# Antibody designs against a Verrucomicrobiota anti-sigma factor antagonist

The target is an anti-sigma factor antagonist from Verrucomicrobiota, possibly a single domain of it: MKIEHDGTNLRVSEIGELNAVNASQFRDEVRAAMPRTPTSIEIDLTDTKFVDSSGLGALFALYKAANHSRDGVTLRLLNPRPPIQQLFELTQLHQLYEIARR

The starting antibody Fv, with heavy chain (HC) and light chain (LC) each numbered sequentially: VH: QVHLEESGGGLVKPGGSLRLSCVASGFTFSSYSMSWIRQAPGKGLEWLSYIAHNGKLISNADSMKGRFTISRDNARSSLYLQVHSLRVEDTAVYYCARVIRGKTEPSVYFDHWGQGTLVTVSS VL: QSALTQPPSASGTPGQRVTISCSGSSSNIGFYSVHWYQQLPGTAPKLLIYSNNKRPSGVPDRFSGSRSGTSASLAISGLRSEDEADYYCAAFELLIIGHVFGTGTKVTVL

All structures and binding effects described here come from prediction, and none from a laboratory measurement.

## HC R101I

HC R101I, in CDR-H3, is predicted to improve binding over the start and becomes the current lead. Arg101 packs against target Leu90 and Gln92, whereas Ile only grazes them and Glu89. HC Pro106, however, gains contact with target Gln92. The compact side chain may let the loop settle more closely.

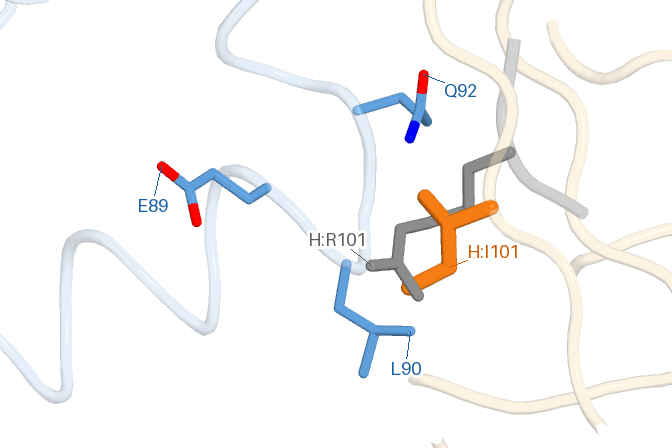
HC R101I beside target Glu89, Leu90 and Gln92, with the old side chain gray, the new one orange and target residues blue. Only one of the repeated predictions is pictured each time, with dashes for its possible hydrogen bonds; the text goes by what most predictions agree on, which may be fewer bonds.

## LC F31E

LC F31E, in CDR-L1, comes out behind the current lead in the prediction. Phe31 lies against target Phe60, Gln92 and Leu96; Glu trades those contacts for a salt bridge to target Lys64. HC Val108 also picks up target Leu90, but an exposed ion pair probably cannot repay the lost aromatic packing.

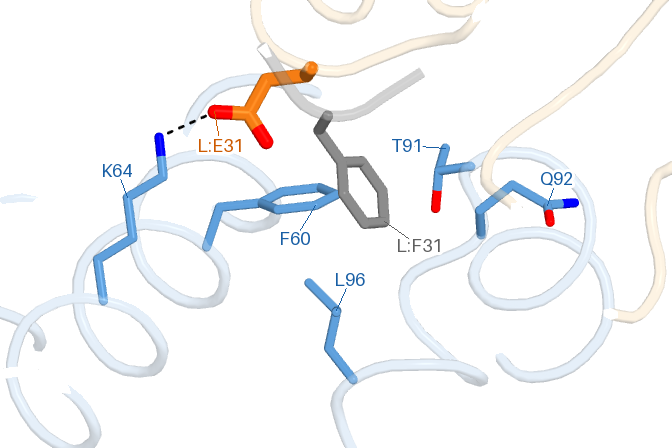
LC F31E with target Phe60, Lys64, Thr91, Gln92 and Leu96.

## HC L57I

With HC L57I, in CDR-H2, predicted affinity falls. Leu57 spans Gln86, Leu87 and Leu90 on a target helix, while Ile retains only Gln86. Branching nearer the backbone seems to make it harder to cover Leu90.

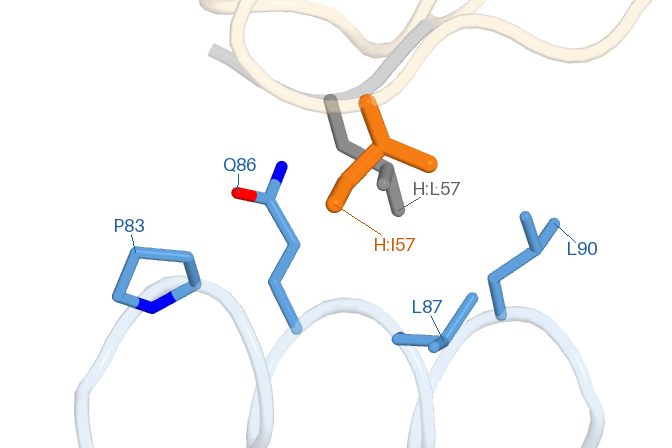
HC L57I with target Pro83, Gln86, Leu87 and Leu90.

## HC T104G and V108I

The CDR-H3 swaps T104G and V108I together raise predicted affinity, and both are carried forward. Thr104 only brushes target Gln95, but Gly forms a backbone hydrogen bond to it, while HC Glu105 loses its own. Ile108, like Val, just skims target Leu90 and Gln92. Glycine's flexibility may suit the loop, though the two effects cannot be separated.

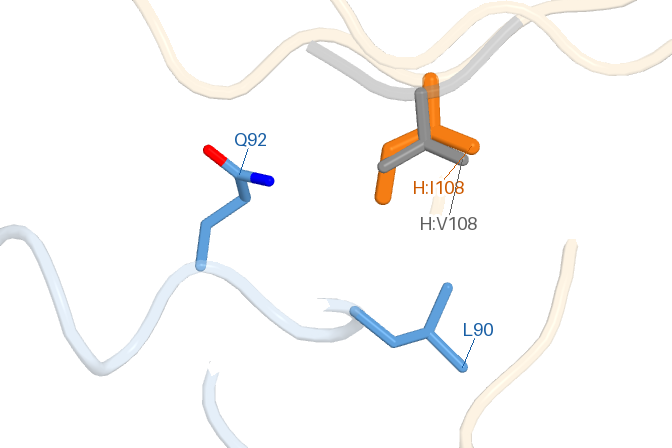
HC V108I with target Leu90 and Gln92.

## HC M34F

HC M34F, in CDR-H1, comes out ahead in the prediction and joins the current lead. Neither residue makes lasting contact with the target, so the contacts offer no explanation. This position usually faces the antibody's core, where Phe might support the loops.

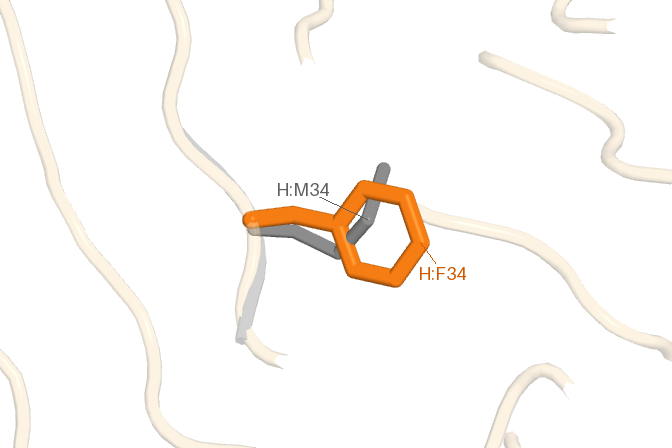
HC M34F, with no target residue near enough to show.

## HC S33D and A52S

Pairing HC S33D in CDR-H1 with A52S in CDR-H2 is predicted to improve binding, and this design becomes the current lead. Position 33 has no stable target contact before or after, and position 52 loses a faint one with target Gln86.

The antibody shifts on the target. HC Ile101 now packs against target Gln92, HC Pro106 reaches target Leu96, and the HC Gly102 backbone hydrogen-bonds to target Gln95. HC Asn54 loses its hydrogen bond to target Gln86, and LC Phe31 leaves target Gln92 and Leu96. The benefit probably lies in this reseating of CDR-H3, with neither swap individually creditable.

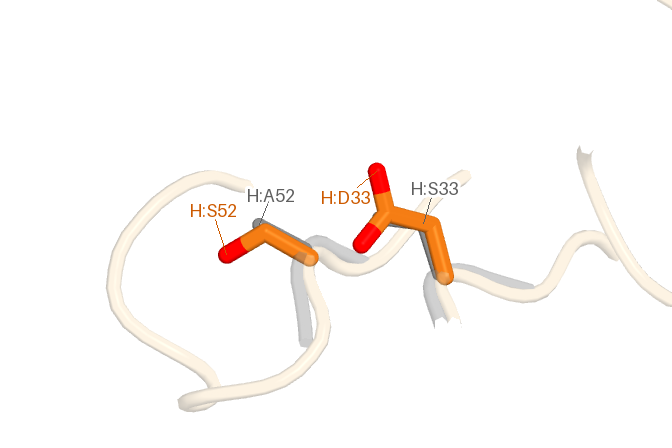
HC A52S and S33D, with the old binder laid onto the new pose and no target residue in range.

## LC F31K and Y32E

With LC F31K and Y32E, predicted affinity falls sharply, and the antibody can no longer be placed reliably. In the current lead, Phe31 rests on target Phe60 and Lys64, while Tyr32 packs against target Phe60 and Thr91 and hydrogen-bonds to the Thr91 backbone. Two charges likely suit this largely nonpolar patch poorly, and Lys31 may also repel target Lys64.

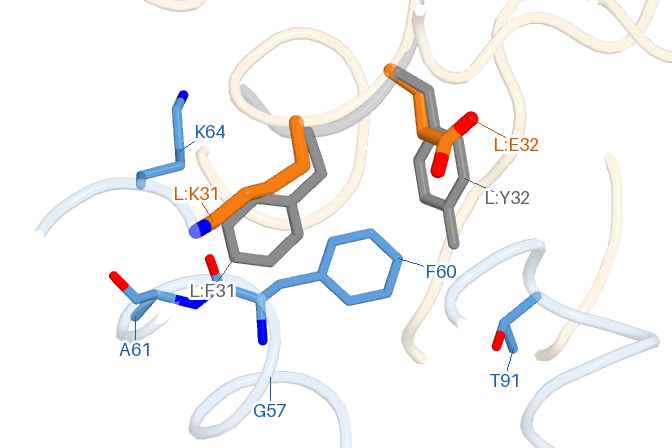
LC F31K and Y32E laid onto the earlier design's pose, with target Gly57, Phe60, Ala61, Lys64 and Thr91.

## HC G102D

HC G102D leaves predicted affinity essentially unchanged, so Gly stays. Asp keeps the hydrogen bond to target Gln95, which comes from the backbone and needs no particular side-chain group.

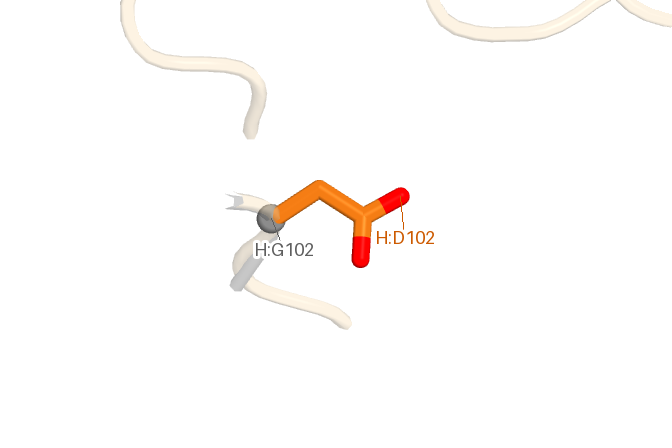
HC G102D, with no target residue near enough to show.

## LC Y32F

LC Y32F comes out far behind in the prediction. Without the hydroxyl, the hydrogen bond to the target Thr91 backbone disappears. The ring still meets Thr91 but leaves target Phe60 for Gln92. As the pose moves, the contacts that HC Ile101, Gly102 and Pro106 gained with S33D and A52S are lost, despite new packing elsewhere. The hydroxyl appears to help position the whole interface.

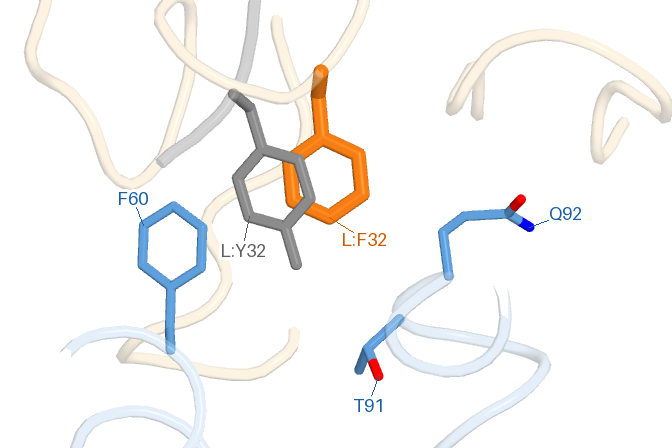
LC Y32F with target Phe60, Thr91 and Gln92.

## LC L94Q

LC L94Q, in CDR-L3, is predicted to impair binding severely. Leu94 nestles among target Leu56, Phe60 and Thr91, and Gln keeps only Phe60. The antibody shifts, and LC Gly30 and Phe31 lose hold of target Lys64. A polar amide is probably a poor fit for this hydrophobic site.

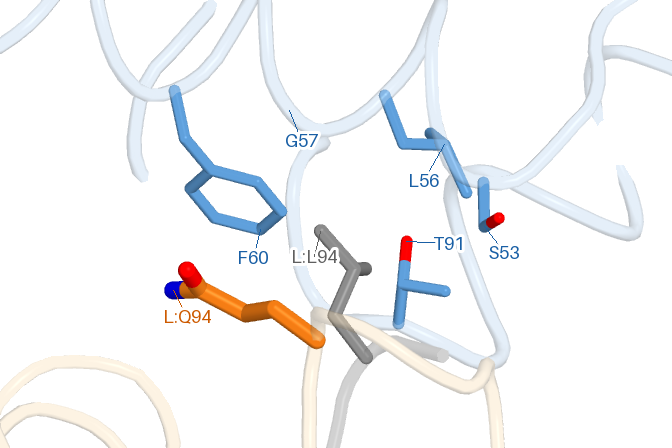
LC L94Q with target Ser53, Leu56, Gly57, Phe60 and Thr91.

## LC I96L

LC I96L comes out level in the prediction and is not kept. Although the position lies in CDR-L3, neither side chain engages the target consistently.

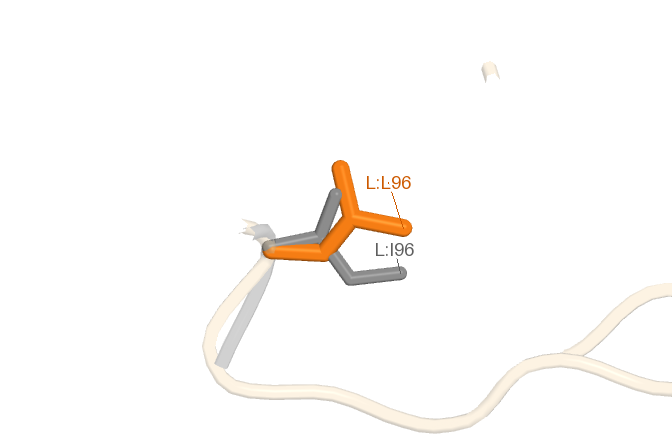
LC I96L, with no target residue in range.

## HC G102R and LC Y32V

HC G102R with LC Y32V lowers predicted affinity greatly and leaves no trustworthy model of the complex. Val lacks the ring and hydroxyl that Tyr32 uses against target Phe60 and Thr91, which could be enough, given Y32F. Whether Arg disturbs the HC Gly102 backbone bond to target Gln95 is unknown.

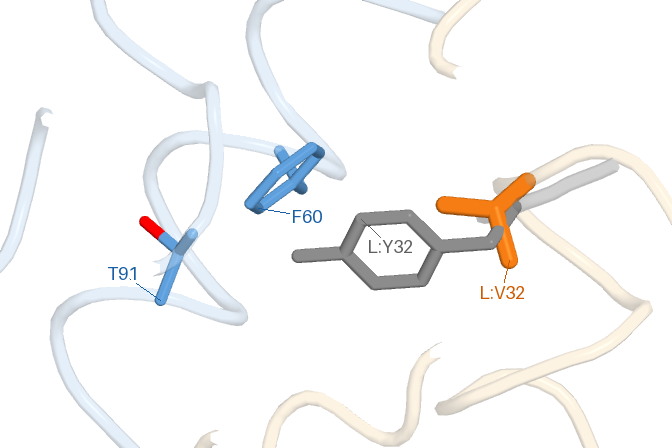
LC Y32V laid onto the earlier design's pose, with target Phe60 and Thr91.

## HC K56R and I101F

The design with HC K56R and I101F lands far behind in the prediction. In CDR-H2, Arg56 only grazes target Gln86, as Lys does. Phe101 packs against target Leu90 in place of Gln92. CDR-L3 gains contact with target Ser53 and Leu56, but LC Tyr32 leaves target Phe60, and LC Gly30 loses its backbone bond to target Lys64. Bulk at 101 is a plausible cause, though neither swap is tested alone.

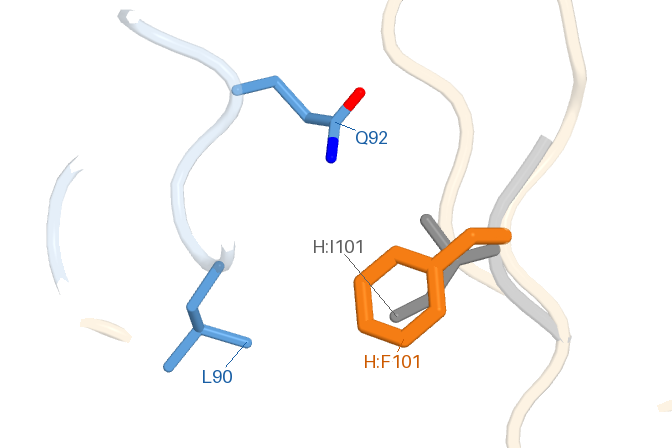
HC I101F with target Leu90 and Gln92, the old binder laid onto the new pose.

## HC L57I and LC L94V

Combining HC L57I with LC L94V is predicted to impair binding markedly. Ile57 keeps target Gln86 and touches Leu87, but again misses Leu90. Val94 holds only target Leu56, giving up Phe60 and Thr91. The pose changes, and HC Gly102 loses its bond to target Gln95. L57I is already unfavorable alone in an earlier design, and the shorter Val likely adds to the cost.

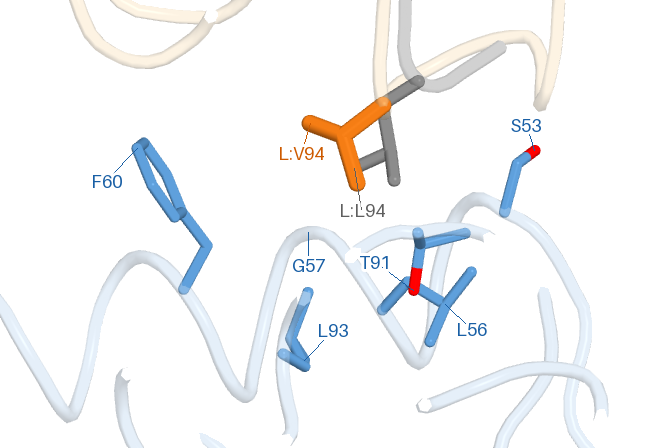
LC L94V with target Ser53, Leu56, Gly57, Phe60, Thr91 and Leu93.

## HC K103P

Predicted affinity holds steady with HC K103P, and Lys is retained. Both residues make only glancing contact with target Gln95, so the positive charge appears dispensable at this point in CDR-H3.

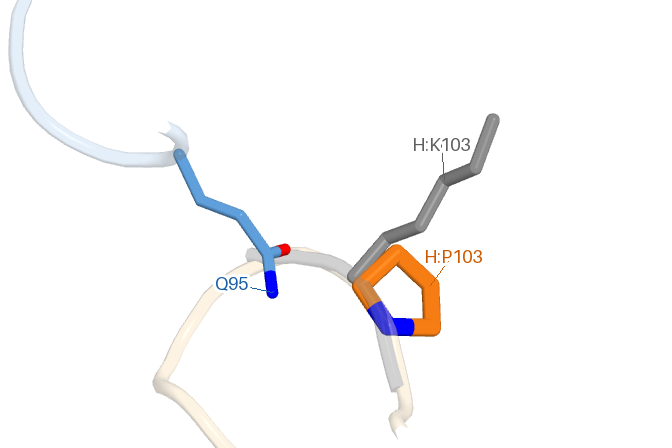
HC K103P with target Gln95.

## HC K103Y

HC K103Y comes out behind in the prediction. Tyr makes no lasting target contact, and the antibody moves. HC Ser52 gains a hydrogen bond to target Gln86, but HC Ile101, Gly102 and Pro106 lose target Gln92, Gln95 and Leu96, respectively. Since Pro is tolerated, the bulky ring is a likelier cause than the lost charge.

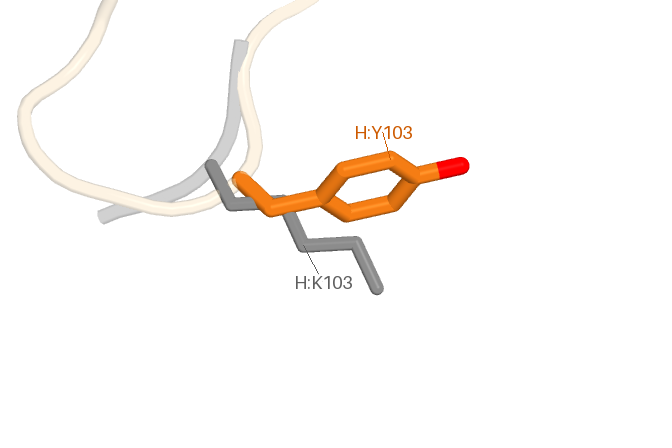
HC K103Y, with the old binder laid onto the new pose and no target residue in range.

## LC L94T

With LC L94T, predicted affinity drops steeply. Thr keeps target Phe60 but loses Leu56 and Thr91. The pose shifts, breaking the backbone bonds from HC Gly102 to target Gln95 and from LC Gly30 to target Lys64. Taken with Gln and Val, this suggests the site needs both leucine's reach and its nonpolar character.

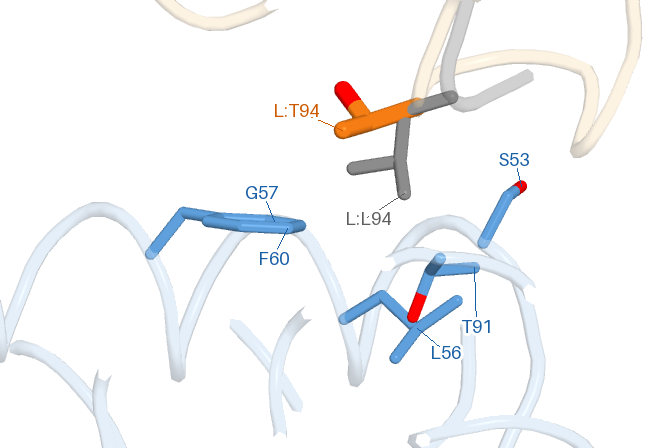
LC L94T with target Ser53, Leu56, Gly57, Phe60 and Thr91.

## The final design

The best design overall carries HC S33D, M34F, A52S, R101I, T104G and V108I, with LC unchanged. It comes out far ahead of the start in the prediction, and its interface is modelled with confidence.

Final sequence: VH: QVHLEESGGGLVKPGGSLRLSCVASGFTFSSYDFSWIRQAPGKGLEWLSYISHNGKLISNADSMKGRFTISRDNARSSLYLQVHSLRVEDTAVYYCARVIIGKGEPSIYFDHWGQGTLVTVSS VL: QSALTQPPSASGTPGQRVTISCSGSSSNIGFYSVHWYQQLPGTAPKLLIYSNNKRPSGVPDRFSGSRSGTSASLAISGLRSEDEADYYCAAFELLIIGHVFGTGTKVTVL

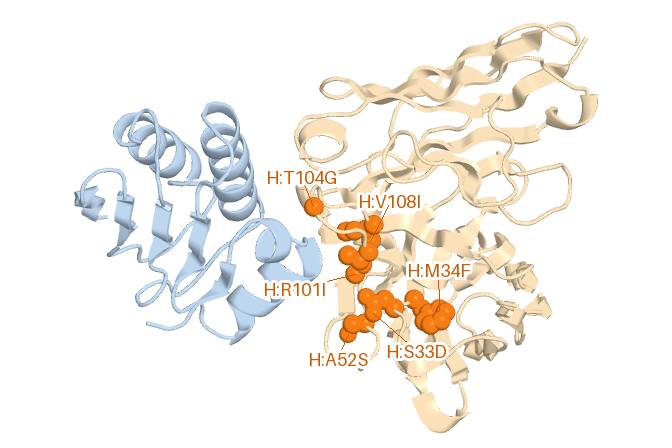
The final complex, with the target pale blue, the binder pale orange and side chains that differ from the start as orange spheres.

## What this target wants from a binder

The predictions favor close hydrophobic and aromatic packing over target Leu56, Phe60 and Thr91. LC Leu94 covers this helical patch, and LC Tyr32 adds a ring and a hydrogen bond to the Thr91 backbone. LC Phe31 against target Phe60 and Lys64 is preferred to a charged residue. LC Phe92 and Ile97 also pack against target Thr91, though neither is varied.

On the HC side, the predictions favor Leu57 against target Gln86 and Leu90, and a compact aliphatic residue at 101. HC Ile101, Pro106 and Ile108 surround Gln92 in a target loop, while the backbones of HC Gly102 and Gly104 bond to target Gln95. HC Phe34 and the Asp33 and Ser52 pair appear to help indirectly.

The predictions disfavor removing the LC Tyr32 hydroxyl, placing charges at LC 31 and 32, and making LC 94 shorter or polar. They also disfavor Ile at HC 57 and a large ring at HC 103, and possibly at HC 101. There is some latitude for Asp at HC 102, Pro at HC 103 and Leu at LC 96, none of which changes predicted binding appreciably.